How do you hold a protein surface that puts carboxylates, aromatic rings and exposed loop backbone side by side? The charges want partners, the rings want cover, and the backbone wants well-aimed hydrogen bonds. That is the problem posed by our target, an X8 domain-containing protein from flowering plants.

Here is the target: MMSPNFPRILLLALSFHALMLQKSEGQFEEWCIADEQTPDDELQRAMDWACGKGGADCSKIQMNQPCYMPNTIRDHASYAFNDYYQKFKHKGATCYFNAAALITDLDPSQHSCKFDYLP

And here is the starting minibinder, 69 residues with two helices joined by a long loop: NELREILREEIREVKARLARRRRERNPDDDFDAGIGNKEEQFTPEDRADIELLQALLRALQAAKRAAAQ

Predicted complex (target, then binder):
């Protein structure tokens, strides 16, 4: 009897193959941003770590700074996560944050807020 | 849509097993306080699950972008 997970396994395998093909075609700019499913309290804790012990520069998400607006925990966390990841990715840093973050190939910059990408 | 719900469920399953393995290795460790974002804090099995999580999260984001068009 087929497992009820066969369609899901096939879908995951097809998604994985598509991602591997995309990677082999060249270099893509990538950013580390906040996941939509993560509750605000978890995002806040992860952002606090990134801005503190993580060594991200969070001055730009403060009031009257370029990345303050939109004033949401999710947008501020995205900025902090990306600053951490870009600065330290070649020194072992990951885009994990207890699964509060994901890699995106869509530039998350908006209005006055520039999200860096560092090769 | 049905694809997005399947992806969300798989994400939850991978997160749960990764957290369970790390908790079993480090029962007194407070992951929330440290978050654990360095490669040296992960076993090869953890890193495989993190890579899978990244693929699933990217697929979910892509599905949302397609639905918004």
């Amino acid at each position: 009897m087929m497992s009820p997970n066969f369609p899901r396994i096939l879908l995951l395998a097809l998604s994985f193959h598509a991602l591997m093909l995309q990677k082999s075609e060249g270099q893509f700019e990538e950013w580390c941003i906040a996941d939509e499913q993560t509750p605000d309290d978890e995002l806040q804790r992860a952002m606090d770590w990134a801005c503190g012990k993580g060594g991200a520069d969070c001055s730009k998400i403060q009031m009257n700074q370029p990345c303050y607006m939109p004033n949401t925990i999710r947008d501020h966390a995205s900025y902090a996560f990306n600053d951490y990841y870009q600065k330290f990715k070649h020194k072992g840093a990951t885009c994990y944050f207890n699964a509060a973050a994901l890699i995106t190939d869509l530039d998350p910059s908006q209005h006055s807020c520039k999200f860096d990408y560092l090769p | 849509n049905e694809l997005r719900e399947i992806l969300r469920e798989e994400i939850r399953e991978v997160k749960a097993r990764l957290a369970r393995r790390r908790r079993e290795r480090n029962p007194d460790d407070d992951f929330d306080a440290g978050i654990g974002n360095k490669e040296e804090q992960f076993t090869p099995e953890d890193r495989a699950d993190i890579e899978l999580l990244q693929a699933l999260l990217r697929a979910l984001q892509a599905a949302k972008r397609a639905a918004a068009q």

Every structure and binding outcome I describe is computed, and none is measured. Each mutant is made from the running best, which changes only when I say so.

We begin in the binder's loop with glycine 36 to valine. The glycine only grazes the target's Tyr96. Judged against the running best, the substitution confers no change in predicted binding. Val36 makes a backbone hydrogen bond to the target's Asn98, so there seems to be room for a side chain, but little reward.

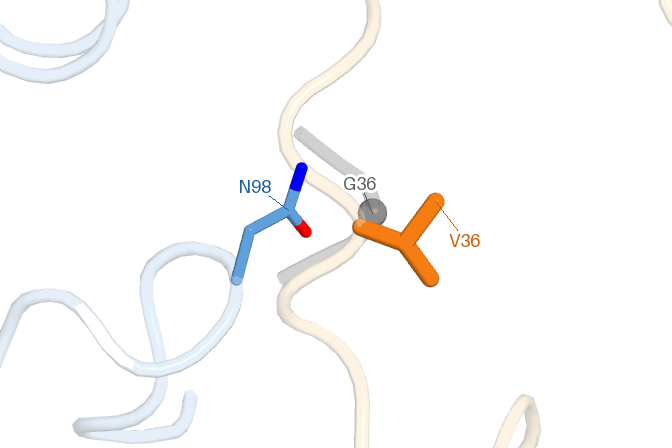
Glycine 36 to valine near the target's Asn98, with old side chains gray, new ones orange and target residues blue throughout the close-ups. Only one of the repeated predictions is pictured each time, with dashes for its possible hydrogen bonds; only those that persist from model to model count as bonds in the text.

Next, in the first helix, we pair glutamate 9 to aspartate with lysine 15 to glutamine. Glu9 has no steady partner, while Lys15 lies against the target's Ala99. This mutant is a weaker predicted binder, with no reliable pose. Removing a positive charge near an acidic surface may hurt, but aspartate also suits helices poorly, and we cannot separate the two.

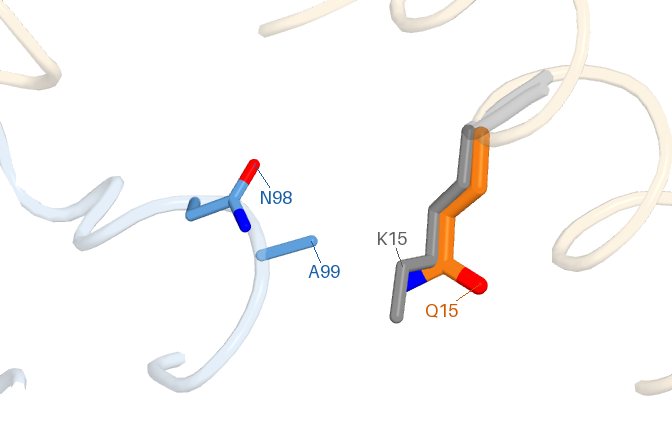
Lysine 15 to glutamine, overlaid on the earlier pose, with the target's Asn98 and Ala99.

Back at the residue grazing the target's Tyr96, we try glycine 36 to phenylalanine. The mutant is modelled to engage about as strongly as the running best. The ring settles against the target's Ala46, Trp49 and Phe97, but the binder's Asn37 leaves the target's Tyr84, so the gain and loss may cancel.

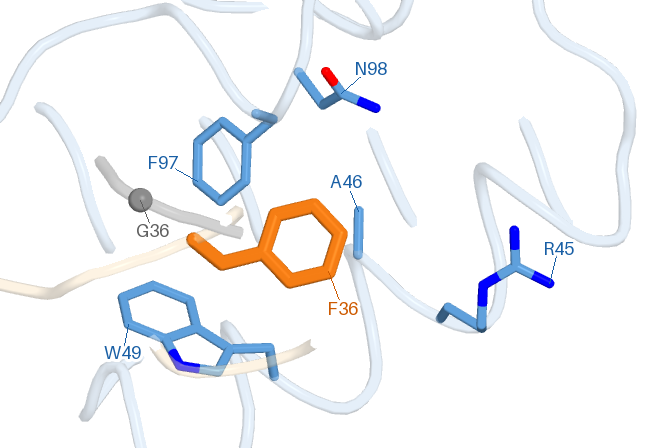
Glycine 36 to phenylalanine, with the target's Ala46, Trp49 and Phe97.

Isoleucine 6 to leucine alters a first-helix residue with no lasting target contact. The prediction puts it on par with the running best. Leucine finds no partner either, as you might expect from swapping isomers outside the interface.

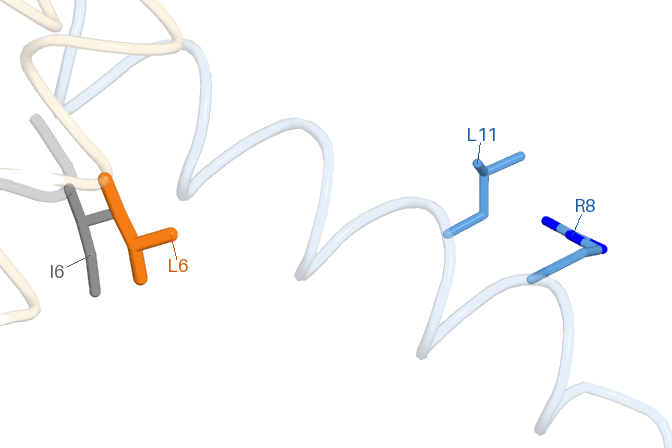
Isoleucine 6 to leucine, with the target's Arg8 and Leu11.

Further along that helix is leucine 18 to glutamine. The leucine rests on the target's Tyr96. The computed outcome is a large loss of binding, and no trustworthy pose emerges. A polar amide may disturb nonpolar packing here, within the binder or against the target.

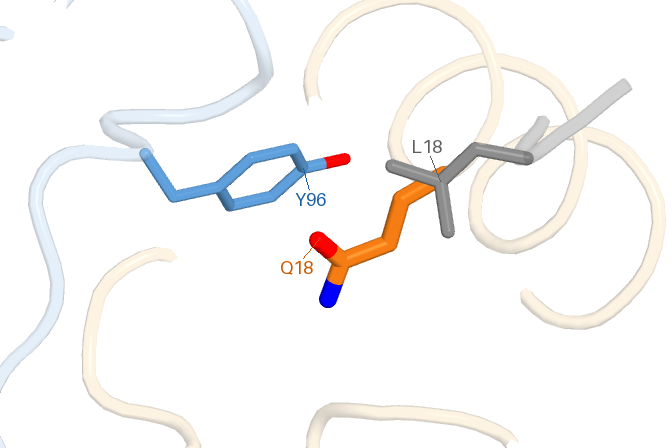
Leucine 18 to glutamine beside the target's Tyr96.

One turn on is arginine 22 to phenylalanine, where the arginine just brushes the target's Tyr96. Against the running best, we get a predicted tie. Phe22 finds no steady partner. The binder's Lys15 gains polar contacts while its Gln54 loses two hydrogen bonds, perhaps an even trade.

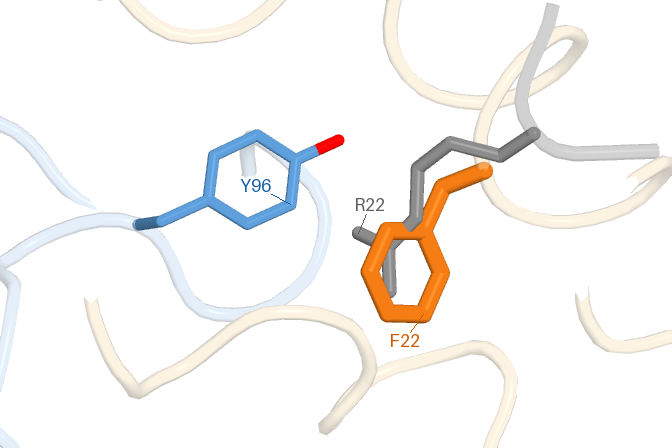
Arginine 22 to phenylalanine near the target's Tyr96.

Now we combine lysine 15 to tryptophan with isoleucine 35 to histidine. Lys15 touches the target's Ala99, and Ile35, in the loop, covers the target's Ala46, Trp49 and Phe97. Judged against the running best, the pair confers diminished predicted binding. The pose is uncertain, and either a bulky ring at 15 or a polar one on that hydrophobic patch could be responsible.

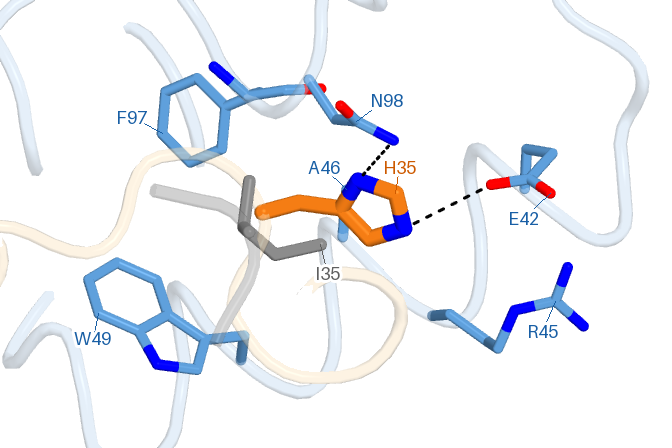
Isoleucine 35 to histidine, with the target's Ala46, Trp49 and Phe97.

Consider glutamate 39 to asparagine. This loop residue leans on the target's Gly92 and shares a backbone hydrogen bond with it. The mutant is an equally effective binder in the model. The packing goes but the bond survives, which seems to suffice in this design.

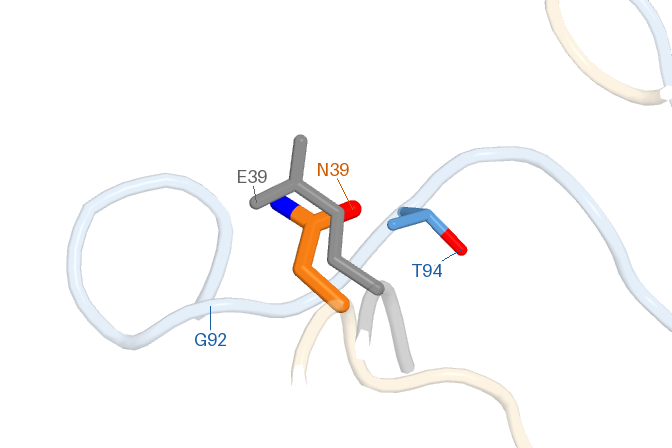
Glutamate 39 to asparagine, with the target's Gly92 and Thr94.

Glutamate 10 to leucine comes with arginine 65 to glutamine. Glu10 has no regular partner, and Arg65, in the second helix, touches the target's Leu106. This mutant is expected to engage as strongly as the running best. Neither new residue holds a contact, suggesting that Arg65's packing is dispensable here.

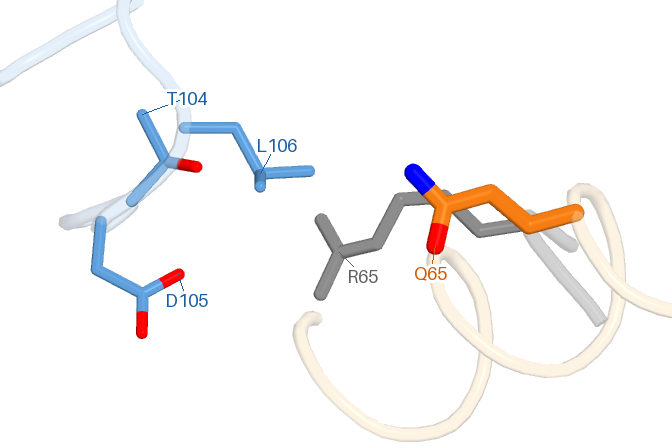
Arginine 65 to glutamine, with the target's Thr104, Asp105 and Leu106.

What about glutamate 10 to glutamine, at that same unpartnered position? Predicted binding is level with the running best. Gln10 stays free, and new salt bridges, from the binder's Lys15 and Asp32 to the target's Glu42 and Lys53 respectively, bring no evident benefit.

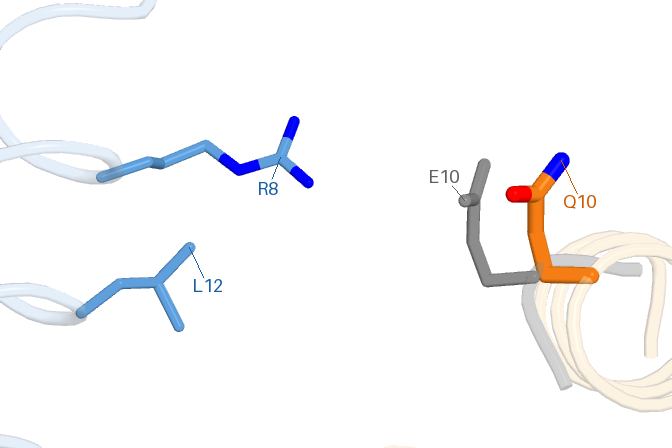
Glutamate 10 to glutamine, with the target's Arg8 and Leu12.

Then comes alanine 19 to lysine, at a first-helix position with no steady contact. The outcome is a large predicted gain, and this becomes the running best. Lys19 forms a salt bridge with the target's Glu42, apparently spanning a gap that alanine cannot. The binder's Lys15 also pairs with the target's Asp35, and the binder's Arg8 and Ile11 gain contacts with the target's Gln37. Notice that the binder's Leu18 leaves the target's Tyr96, so that contact is not essential.

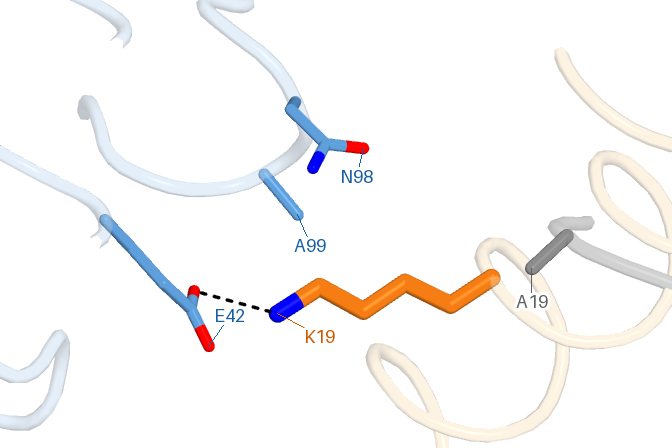
Alanine 19 to lysine, with the target's Glu42, Asn98 and Ala99.

In the second helix, we take leucine 53 to histidine and arginine 65 to methionine. The old residues rest on the target's Ala99 and Leu106, respectively. The predicted advantage goes to the running best, by a wide margin. His53 barely reaches the target, Met65 holds no contact, and the first helix loses several. Since position 65 accepted glutamine earlier, I suspect the polar histidine, though it is not tested alone.

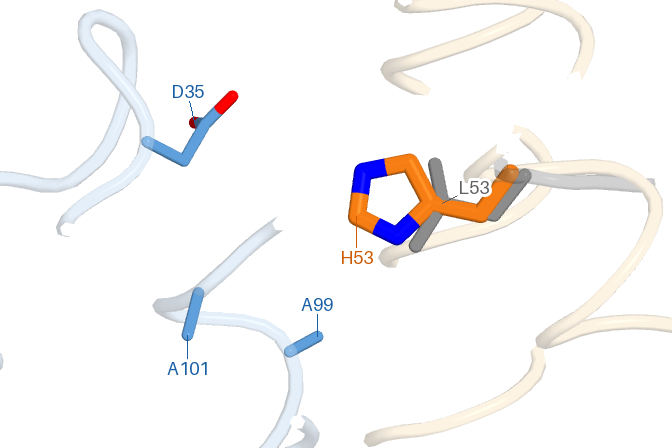
Leucine 53 to histidine, with the old binder overlaid on the new pose and the target's Asp35, Ala99 and Ala101.

Lysine 15 to valine comes with alanine 33 to glutamine. Lys15 now bonds to the target's Asp35, Thr38 and Ala99 backbone, while Ala33, in the loop, touches the target's Trp49. Together they confer sharply diminished predicted binding. The pose shifts, Val15 keeps only the packing on Ala99, and Gln33 has no steady partner. Valine cannot replace the lysine's polar bonds, a plausible cause, but either substitution may contribute.

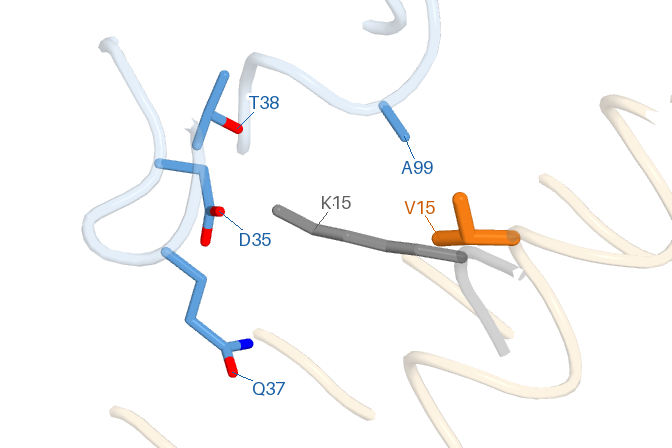
Lysine 15 to valine, with the target's Asp35, Gln37, Thr38 and Ala99.

We change both helices with isoleucine 11 to tyrosine and glutamine 61 to asparagine. Ile11 sits against the target's Gln37, while Gln61 hydrogen-bonds to the target's Thr104 and touches its Leu106. This mutant is a much weaker predicted binder. Tyr11 bonds to the target's Asp35, but Asn61 loses its contacts and the binder's Arg8 lets go of Gln37. The tyrosine may be too large, the asparagine too short, or both.

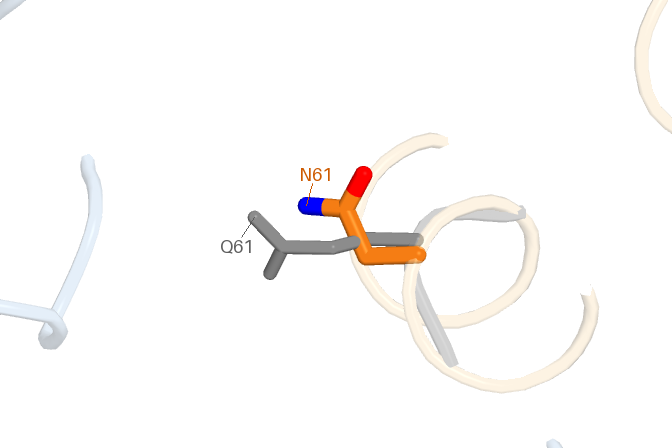
Glutamine 61 to asparagine, with the old binder overlaid on the new pose and no target residue close enough to draw.

Phenylalanine 42 to methionine replaces a loop ring lying on the target's Thr94 and Tyr96. The mutant is modelled to engage far less strongly than the running best. Met42 keeps only Thr94, and several first-helix contacts vanish. A flexible chain may support the loop poorly, though the contacts do not settle the cause.

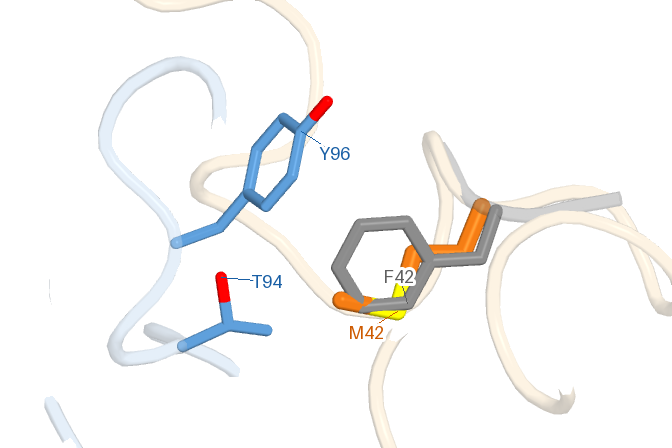
Phenylalanine 42 to methionine, with the target's Thr94 and Tyr96.

Now take lysine 38 to arginine with phenylalanine 42 to isoleucine. Lys38 skims the target's Tyr84 and its loop from Lys91 to Thr94, and Phe42 lies on Thr94 and Tyr96. The prediction is tighter binding, and we carry both substitutions forward. Arg38 hydrogen-bonds to the backbone of Lys91, a good use of a guanidinium group, while Ile42 only grazes Thr94. The new bond may explain the gain, but neither substitution is isolated. Evidently a ring at 42 is not always required.

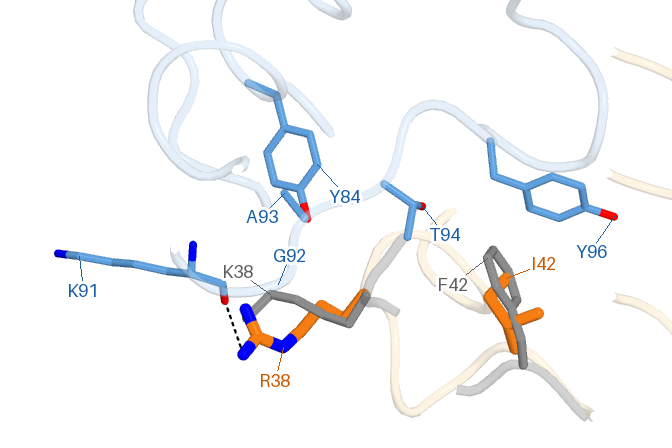
Lysine 38 to arginine and phenylalanine 42 to isoleucine, with the target's Tyr84, Lys91 to Thr94, and Tyr96.

On this background we revisit glutamate 39 to asparagine. Glu39 has its backbone bond to the target's Gly92 and rests on both Gly92 and Thr94. The computed outcome is a large loss. Asn39 holds no contact, and the first helix loosens too. The same substitution was neutral before, so its cost seems to depend on how the surrounding loop sits.

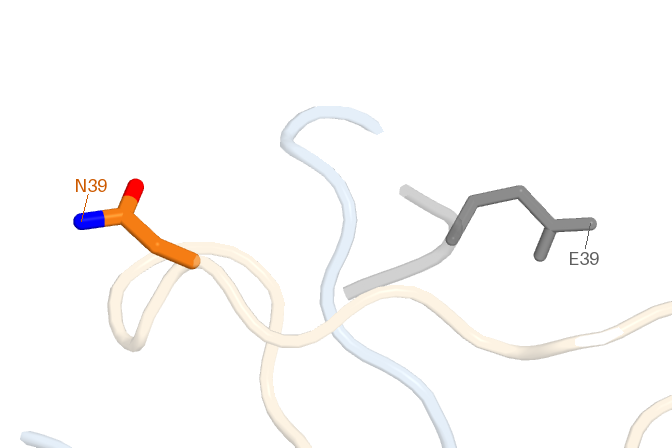
Glutamate 39 to asparagine, with the old binder overlaid on the new pose and no target residue near enough to show.

Next door is arginine 38 to valine, at the residue bonded to the target's Lys91 backbone. The predicted advantage lies heavily with the running best. Val38 makes no steady contact, and the binder's Asn37 loses hydrogen bonds to the target's Tyr84 and Thr94. A long donor at 38 probably helps anchor this whole stretch.

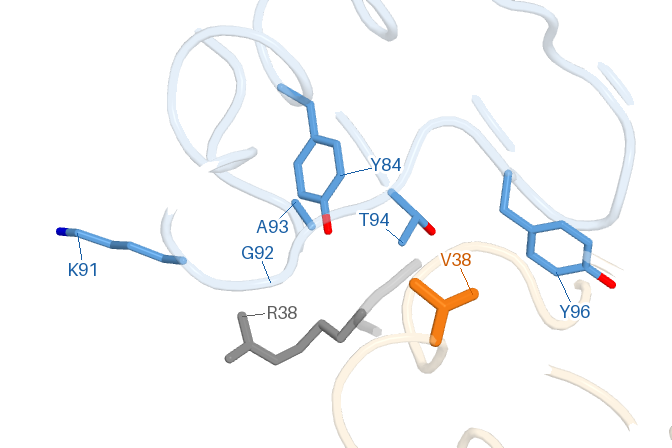
Arginine 38 to valine, with the target's Tyr84, Lys91 to Thr94, and Tyr96.

The best design, then, carries alanine 19 to lysine, lysine 38 to arginine and phenylalanine 42 to isoleucine. It is predicted to bind far better than the start, with a confidently modelled interface.

Here is its sequence: NELREILREEIREVKARLKRRRRERNPDDDFDAGIGNREEQITPEDRADIELLQALLRALQAAKRAAAQ

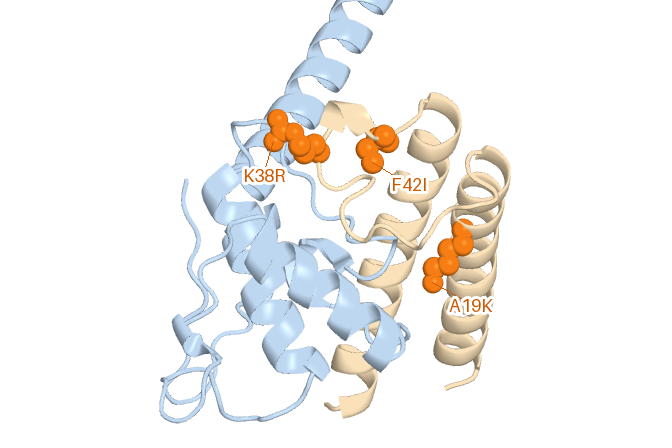
The final complex, with the target pale blue, the binder pale orange and the side chains that differ from the start as orange spheres.

So what does this target want? On the binder's helices, the predictions favor long, positive side chains facing the target's acids: Lys19 for Glu42, Lys15 for Asp35, and Arg8 and Lys64 for Glu36. In the binder's loop, they favor Arg38 and Glu39 bonding to the target's backbone at Lys91 and Gly92, with the binder's Asn37 nestled against the target's Trp49, Tyr84 and Phe97. The second helix supplies nonpolar cover, with Ile50, Leu53 and Leu57 on the target's Tyr96, Ala99 and Leu102, while the binder's Gln54 and Gln61 hydrogen-bond to the target's strand from Ala101 to Thr104.

The predictions argue against glutamine at binder position 18, methionine at 42, and shortening 38 or 39 in the final loop. Less certainly, because those substitutions come in pairs, they discourage replacing Lys15, enlarging Ile11, shortening Gln61 or putting histidine at 35 or 53. Added hydrophobic bulk at 22 or 36 brings no predicted gain, so look first for charges and backbone groups on the target that still lack a partner.